The site on this Pseudomonas phage tail protein posed a mixed chemical problem. It lay mostly in loops, where acidic side chains sat among aromatic rings and a few basic groups, so a binder had to cover the rings without stranding the charges beside them. The binder was an antibody Fv. Every structure and binding effect described here was inferred by computation, and none was measured.

Target sequence: MAKSYAKPTLKDFPVTGEVTISLSKVKTLTVKIPDAAFDPYSNARLTLGVGSTSPTPVGAFTPLTEGEEGTPCKDVTMTLTNADLTAYLDKLVELRYEVSYESWDPDMSEPQLLRIKA

Starting design: VH: EVQLVESGGGLVKPGGSLRLSCAASGFTFSDYSMNWVRQAPGKGLEWVGRIGSKAYGYPTDYAAPVKGRFTISRDDSKNTLYLQMNSLKSEDTAVYYCTTRDYDYENKRVFEYWGQGTLVTVSS VL: QSVLTQPPSVSGAPGQRVTISCTGSSSNIGVRNVVYWYQQLPGTAPKLIIYGNKKRPSGVPDRFSASKSGPSASLAITGLQAEDEADYYCQSWDNSIDNDAVFGTGTKVTVL

Folding the sequences together gives this model.
């Protein structure tokens, strides 16, 4: 079933509609996944996309639940590096996480907009 | 009663093409992702690919050995899943199953059904 | 492409316990991925007997049980009966590239 998830937030950046990232100043970007009542055995992976193009996955899936019973994790974070962002220099990119729940069709979060500068 | 019935299997020469169908009944077909799984004679199960439901815009994914040669599609108005197989190789000889799954852990409901399969033989 | 490793065969006398191992890697059976088990009787489609690592669908006898620990999973059949003679497959996901389904190599259970 399709679900909608709240946009990710960024450690050490304000919660705003658009955040500017300077590749010369930021080596890693810590992305925070909002706590939610995630279904058992859910996993998340970050995606980057520009406009109407298909999003590009970044990194491996990270668990949103733990244990054999699939209890929701708290304070889940993931990392982007400036290398992950280099292809988006001078672009406005949509940062999302996709949630995969045993089904093979991931649900996408709302985007956090990132403006990538040198 | 949920039923999945594959058809269209048969004998084909290497390099040939074949289209398989999977007729679905007894559930709201457009709500579910569908999969193809194959099993070579005397061998294990191998995932072939999938197509997502209407709500996700019908995304497709394929196993590496078939990528670029096989195409999964569906027609929700006919409750039918398809597998178009091109550039067939002897390694593609198998029984092909269509299957669907959805698990609801909160309500302890299991939705998983398999067809009985259709045999594709690629003979050189 | 990853594969989940199972013993090719196991056997037991009626009433005995047999176990089937399923070993993968951190990209498939790690703490993040769920394990399923299927029974395939000769000439039939696979039937789900375990989902969610250890849960049994309605109609599956409680003599079938399963567990998962790290990159490994195990199916146990107690009180072995003649009708349990079948092929058994574990299944999980591979998160290393795409979220592909990955089946085990299969185990033939023989009832002596």
């Amino acid at each position: 079933m399709a679900k909608s998830y709240a946009k990710p937030t960024l450690k050490d950046f304000p919660v705003t509609g658009e955040v500017t990232i300077s590749l010369s100043k930021v080596k890693t970007l810590t992305v925070k996944i909002p706590d939610a009542a995630f279904d058992p055995y859910s996993n998340a992976r970050l995606t980057l996309g520009v406009g109407s193009t298909s999003p590009t996955p970044v990194g491996a899936f990270t668990p949103l639940t733990e244990g054999e019973e699939g209890t929701p994790c708290k304070d889940v974070t993931m990392t982007l590096t400036n290398a992950d962002l280099t292809a988006y220099l001078d672009k406005l990119v949509e940062l999302r996480y996709e949630v995969s729940y045993e089904s093979w069709d991931p649900d996408m979060s709302e985007p956090q907009l990132l403006r990538i500068k040198a | 009663e949920v039923q999945l019935v594959e058809s269209g299997g048969g004998l084909v020469k290497p390099g040939g093409s074949l289209r398989l169908s999977c007729a679905a009944s007894g559930f709201t077909f457009s709500d579910y992702s569908m999969n193809w799984v194959r099993q070579a004679p005397g061998k294990g199960l191998e995932w072939v690919g999938r197509i997502g439901s209407k709500a996700y815009g019908y995304p497709t994914d394929y196993a590496a050995p078939v990528k670029g040669r096989f195409t999964i599609s569906r027609d929700d108005s006919k409750n039918t899943l398809y597998l178009q197989m091109n550039s067939l190789k002897s390694e593609d000889t198998a029984v092909y199953y269509c299957t669907t799954r959805d698990y609801d852990y909160e309500n302890k409901r299991v939705f998983e059904y398999w067809g009985q399969g259709t045999l594709v033989t690629v003979s050189s | 492409q990853s594969v989940l490793t199972q013993p090719p065969s196991v056997s037991g006398a009626p009433g005995q316990r047999v176990t089937i191992s399923c070993t993968g890697s951190s990209s498939n059976i790690g703490v993040r991925n769920v394990v399923y088990w299927y029974q395939q009787l000769p000439g039939t489609a696979p039937k789900l007997i375990i989902y969610g690592n250890k849960k049994r669908p309605s109609g599956v006898p409680d003599r079938f049980s399963a567990s998962k620990s790290g990159p490994s999973a195990s199916l146990a059949i107690t009180g072995l009966q003649a009708e349990d003679e079948a092929d058994y497959y574990c299944q999980s996901w591979d998160n290393s590239i795409d979220n592909d389904a990955v089946f085990g190599t299969g185990t033939k259970v023989t009832v002596l």

Numbering runs sequentially along each chain. Antibody residues are marked heavy or light, and all others belong to the target. At the start, heavy Ser33 and heavy Arg50 engaged Asp105, light Tyr36 hydrogen-bonded to Glu102, and light Trp93 lay against Glu102 and Trp104. Each design was built on and compared with the best so far, called the baseline.

## Design 1

Heavy Gly52→Arg in CDR-H2 was paired with light Asn53→Thr in CDR-L2. The glycine had only grazed Asp105, and the asparagine had brushed Tyr41 and Glu68. Predicted affinity rose, and both substitutions entered the baseline.

In a shifted pose, heavy Arg52 formed a salt bridge with Glu98 and lay against Asp105, while light Thr53 settled on Tyr41. Placing a long cationic side chain among acids probably contributed, although the substitutions were not tested separately.

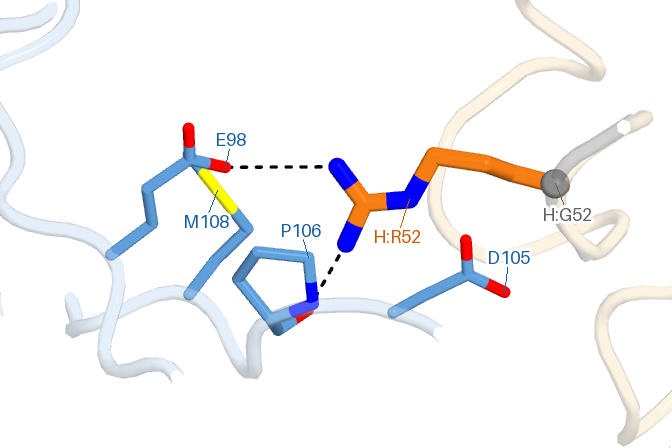
Heavy Gly52→Arg is shown with the old side chain gray, the new one orange, and target Glu98, Asp105, Pro106 and Met108 blue. Throughout, dashed lines are the polar contacts of just the one model drawn; only those that persist from model to model count as bonds in the text.

## Design 2

Light Arg32→Tyr and light Asn95→Tyr altered CDR-L1 and CDR-L3. The arginine had rested on Asn43 and Phe61, hydrogen-bonding to Ser100 and, through its backbone, to Asn43. The asparagine had touched Ala60 and bonded to the Phe61 backbone. This design came out behind in the prediction.

Light Tyr32 moved to Glu66, while light Tyr95 took over contact with Asn43, Phe61 and Ser100. The ring was apparently an imperfect replacement for arginine on that patch.

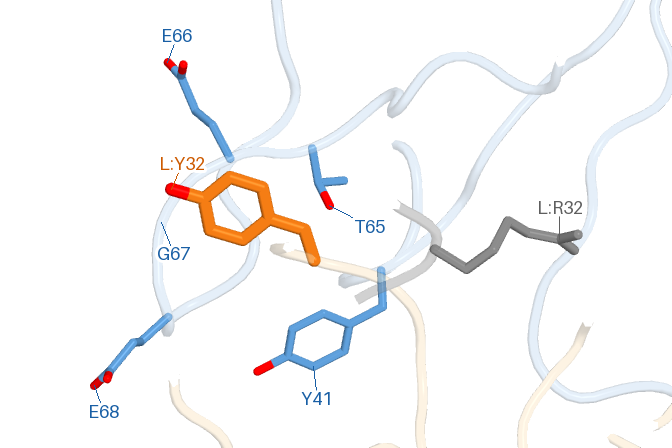
Light Arg32→Tyr is shown with target Tyr41, Thr65, Glu66 and Glu68.

## Design 3

Heavy Gly57→Asn changed a CDR-H2 residue at the edge of Ser52, and light Asn99→Trp a CDR-L3 residue lying against Arg45. Predicted affinity fell sharply. No reliable pose emerged, so contacts could not explain the loss, though a bulky indole or reduced backbone freedom might have disturbed the loops.

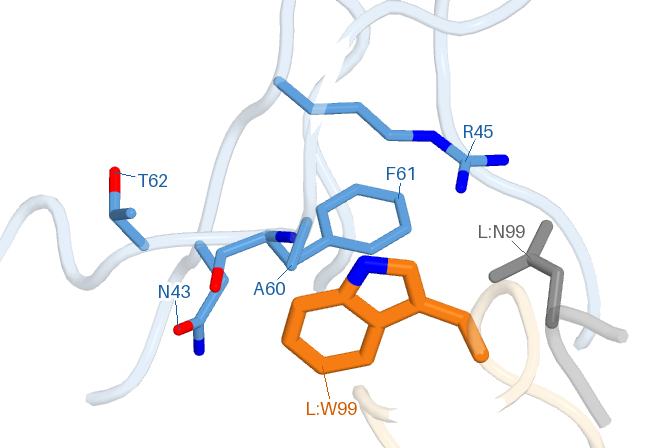
Light Asn99→Trp is overlaid on the baseline pose near target Asn43, Arg45 and Phe61.

## Design 4

Heavy Tyr105→Asp removed a CDR-H3 ring that had contacted Lys3 and Tyr101 and hydrogen-bonded to Asp107. Light Arg32→Trp replaced the partner of Asn43, Phe61 and Ser100. Together they were expected to hurt binding greatly.

Heavy Asp105 formed a salt bridge with Lys3 but sat near the like-charged Asp39. Light Trp32 lay on Pro63, Thr65 and Glu66. Its departure from the arginine's patch echoed design 2 and was a plausible cause, though this pair alone could not assign the loss.

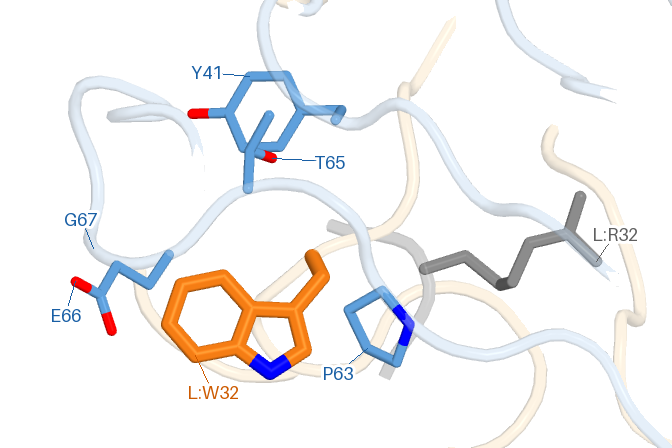
Light Arg32→Trp is shown with target Pro63, Thr65 and Glu66.

## Design 5

Light Trp93→Phe and light Ala101→Met changed CDR-L3 residues that both pressed against Trp104. The design came out far behind in the prediction, with no dependable model of the complex. Shrinking one neighbour of the target's indole while enlarging another may have spoiled a close fit.

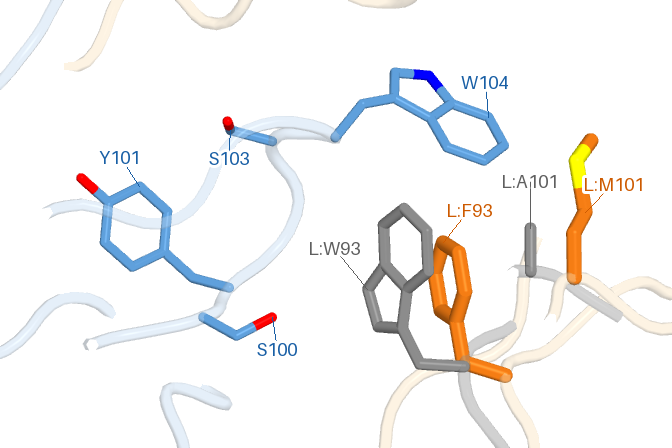
Light Trp93→Phe and light Ala101→Met are shown with target Ser100, Tyr101, Ser103 and Trp104.

## Design 6

Heavy Arg52→Gly reverted the residue that engaged Glu98 and Asp105, and light Val31→Ile enlarged a CDR-L1 side chain touching Pro63. Predicted affinity fell.

Light Ile31 still touched Pro63, whereas heavy Gly52 offered no salt bridge and scarcely reached Asp105. Because the light-chain contact was preserved, the missing arginine was the likelier cause.

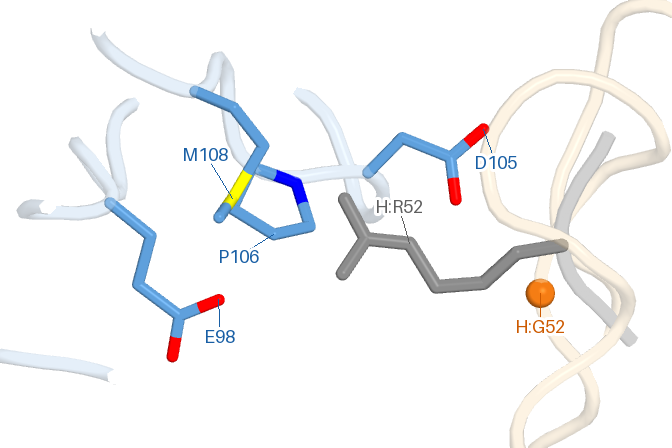
Heavy Arg52→Gly is shown with target Glu98, Asp105, Pro106 and Met108.

## Design 7

Heavy Asn35→Asp in CDR-H1 accompanied light Tyr36→His in CDR-L1. The asparagine had touched Trp104, and the tyrosine had lain against Glu102, hydrogen-bonding to it and to the Tyr101 backbone. A large fall in predicted affinity followed, and the binder could not be placed with confidence. Histidine may have been too short to keep those bonds, and a carboxylate beside the indole may have been costly to bury.

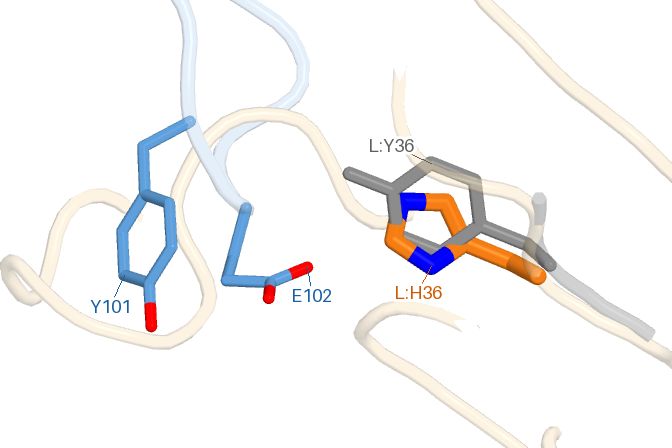
Light Tyr36→His is overlaid on the baseline pose beside target Tyr101 and Glu102.

## Design 8

Heavy Arg52→Gly, at the contact with Glu98 and Asp105, was combined with heavy Asp102→Gln in CDR-H3. That aspartate had hydrogen-bonded to Ser103 and the Met1 backbone while sitting near the like-charged Asp107. The prediction put this design far behind.

Heavy Gly52 again only skimmed Asp105, and heavy Gln102 found no lasting partner. Any relief of repulsion seemed outweighed by lost polar contacts, including the Glu98 salt bridge.

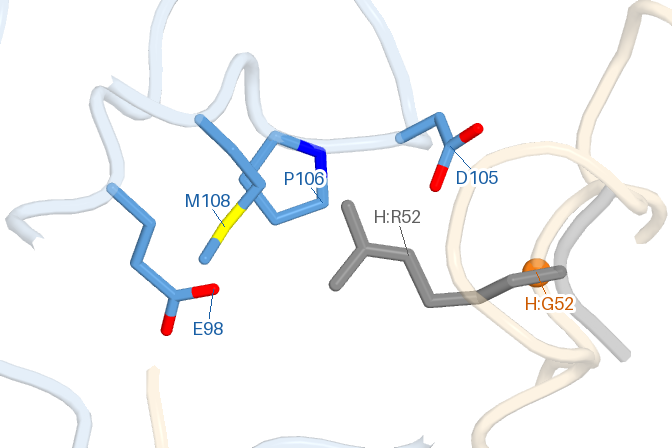
Heavy Arg52→Gly appears beside target Glu98, Asp105, Pro106 and Met108.

## Design 9

Heavy Thr99→Pro altered a CDR-H3 neighbour of Trp104, and light Arg32→His replaced the side chain spanning Asn43, Phe61 and Ser100. Predicted affinity dropped steeply.

Heavy Pro99 made no steady contact, and light His32 turned to Glu66. Both positions had left their original partners, and proline may also have strained the base of the loop.

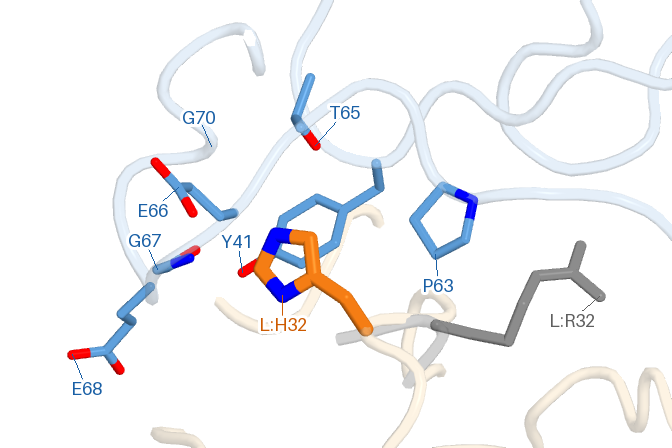
Light Arg32→His is shown with target Tyr41, Pro63, Glu66 and Gly67.

## Design 10

Light Arg32→Leu was made with light Lys54→Arg in CDR-L2. The original arginine had engaged Asn43, Phe61 and Ser100, while the lysine had only brushed Glu69. The pair was expected to hurt binding severely and gave no trustworthy pose. Since the second substitution preserved charge at a marginal contact, leucine's lack of a polar tip seemed the likelier problem.

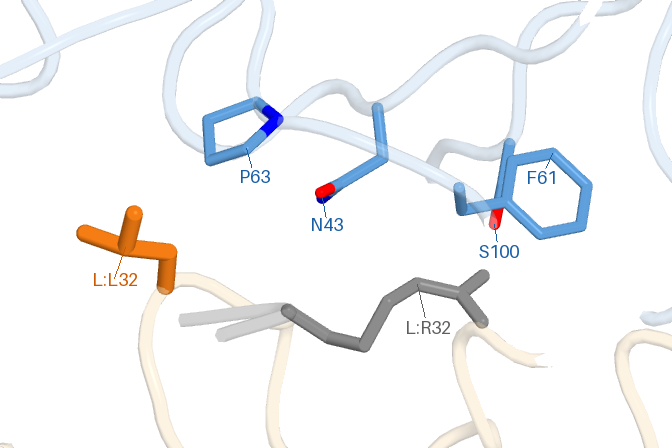
Light Arg32→Leu is overlaid on the baseline pose with target Asn43, Phe61, Pro63 and Ser100.

## Design 11

Heavy Thr100→Val in CDR-H3 and light Lys54→Phe replaced residues in glancing contact with Trp104 and Glu69, respectively. The design finished far behind in the prediction, and its pose was unresolved. Such faint contacts did not explain the loss, although removing a cation near an acidic loop may have mattered.

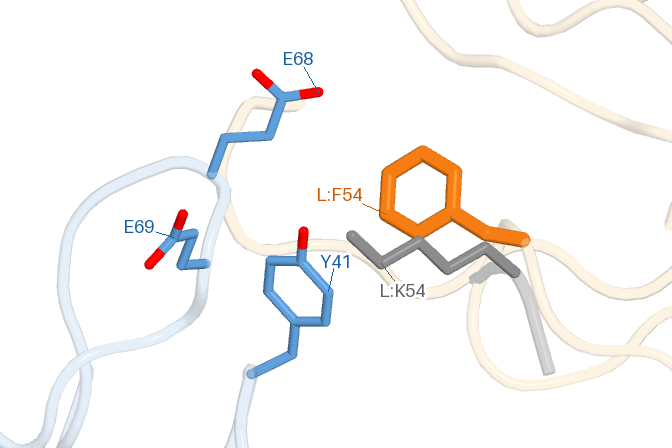
Light Lys54→Phe is shown with target Tyr41, Glu68 and Glu69.

## Design 12

Heavy Tyr105→Ile and light Tyr36→Gly each removed a phenol ring. The first had contacted Lys3, Tyr101 and Asp107, and the second had bonded to Glu102 and the Tyr101 backbone. Predicted affinity fell heavily, and no reliable complex was obtained. Glycine could supply neither the packing nor the hydroxyl of light Tyr36, a plausible but unisolated cause.

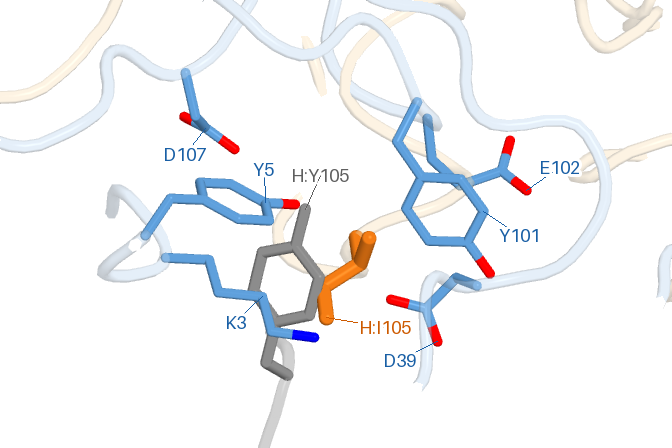
Heavy Tyr105→Ile is overlaid on the baseline pose near target Lys3, Asp39, Tyr101 and Asp107.

## Design 13

Heavy Arg52→Asn shortened the partner of Glu98 and Asp105, and light Tyr36→Ser shortened that of Tyr101 and Glu102. These substitutions were expected to hurt binding greatly, and the pose remained uncertain. Both replacements were polar but probably lacked the necessary reach, and asparagine carried no charge to pair with Glu98.

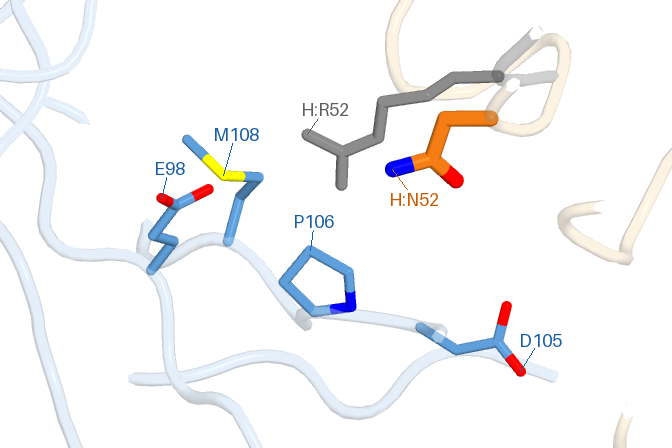
Heavy Arg52→Asn is shown with target Glu98, Asp105, Pro106 and Met108.

## Design 14

Heavy Thr99→Val, beside Trp104, was joined to light Arg32→His, at the contact with Asn43, Phe61 and Ser100. In the prediction, the design came out behind.

Heavy Val99 lost steady contact with the target, and light His32 lay on Glu66 and Gly67, bonding to the latter's backbone. Those contacts apparently did not compensate. The loss was milder than in design 9, which differed only at heavy position 99, suggesting that valine was better tolerated there than proline.

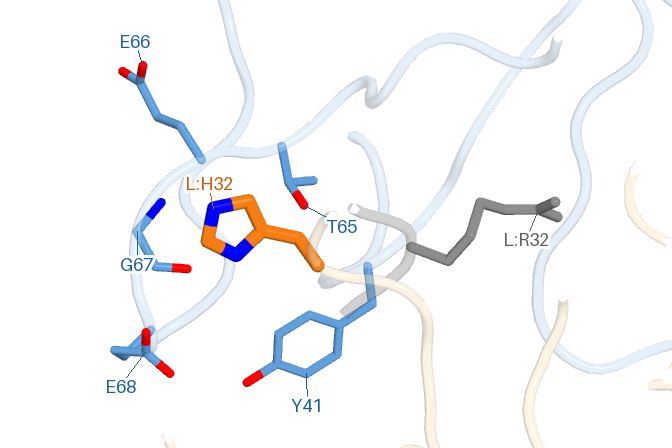
Light Arg32→His appears with target Thr65, Glu66, Gly67 and Glu68.

## Design 15

Heavy Tyr105→Asp was paired with light Asn33→Gly in CDR-L1. The tyrosine had contacted Lys3, Tyr101 and Asp107, and the asparagine had rested on Tyr41. Predicted affinity rose, and both substitutions joined the baseline.

Heavy Asp105 formed a salt bridge with Lys3, while light Gly33 only grazed Tyr41. Nearby Asp39 gained a salt bridge from heavy Lys108 and a hydrogen bond from heavy Tyr103, perhaps offsetting its repulsion of the new carboxylate. The same network had appeared in design 4, which suggested that light Arg32→Trp had driven that loss. The glycine's own share of the gain remained unknown.

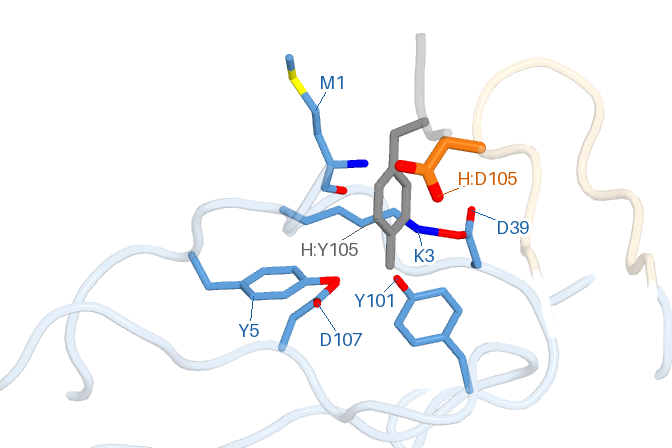
Heavy Tyr105→Asp is shown with target Lys3, Asp39, Tyr101 and Asp107.

## Design 16

Heavy Ser33→Met in CDR-H1 and light Gly52→Tyr in CDR-L2 enlarged two small residues. The serine had touched Trp104 and hydrogen-bonded to target Asp105, and the glycine backbone had bonded to Tyr41 and Glu102. Predicted affinity fell far below the new baseline, with no credible pose. These close polar contacts probably left little room for bulk.

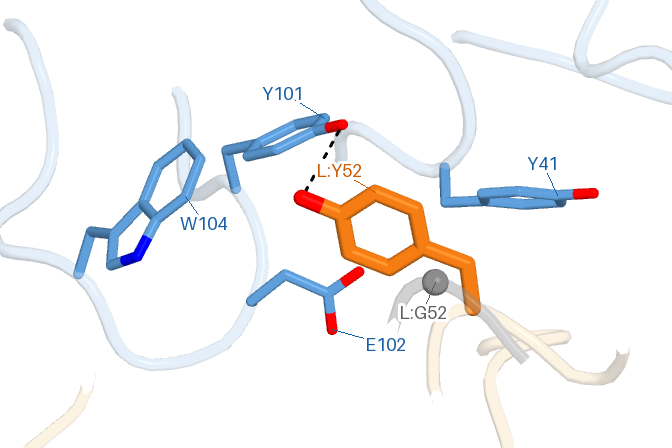
Light Gly52→Tyr is shown with target Tyr41, Tyr101, Glu102 and Trp104.

## What the predictions favored

Design 15 was the best overall, carrying heavy Gly52→Arg, heavy Tyr105→Asp, light Asn33→Gly and light Asn53→Thr. It came out far ahead of the start in the prediction, and its interface was modelled with moderate confidence.

Final design: VH: EVQLVESGGGLVKPGGSLRLSCAASGFTFSDYSMNWVRQAPGKGLEWVGRIRSKAYGYPTDYAAPVKGRFTISRDDSKNTLYLQMNSLKSEDTAVYYCTTRDYDDENKRVFEYWGQGTLVTVSS VL: QSVLTQPPSVSGAPGQRVTISCTGSSSNIGVRGVVYWYQQLPGTAPKLIIYGTKKRPSGVPDRFSASKSGPSASLAITGLQAEDEADYYCQSWDNSIDNDAVFGTGTKVTVL

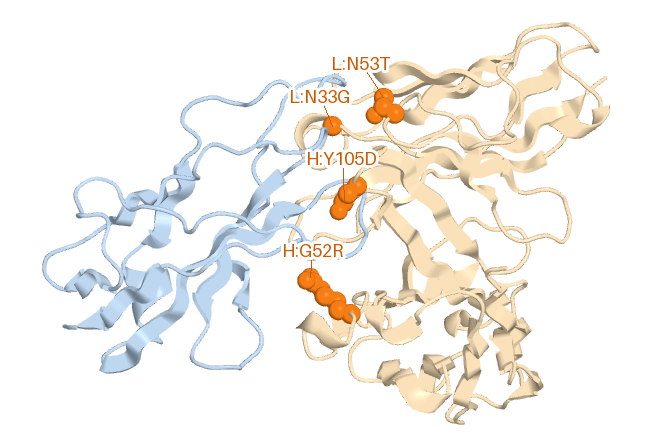
The final complex is shown with the target pale blue, the binder pale orange and the side chains that differ from the start as orange spheres.

The predictions favored a conserved centre flanked by matched charges. At the centre, Trp104 was met by aromatic light Trp93 and by small, neutral heavy Ser33 and heavy Asn35, while light Tyr36 supplied a ring and hydroxyl for Glu102. Around it, the preferred partners were a long cation at heavy position 52 for Glu98, an acid at heavy position 105 for Lys3, and heavy Lys108 for Asp39. Light Arg32 served the patch of Asn43, Phe61 and Ser100, and compact light Gly52 and light Thr53 bonded to Tyr41.

Every design that replaced light Arg32, light Tyr36 or heavy Arg52 lost predicted affinity. Because substitutions came in pairs, these recurring patterns were firmer evidence than any single result. The predictions also argued against reshaping the residues around Trp104, replacing light Lys54 beside the acidic loop, or adding bulk where small residues made close hydrogen bonds.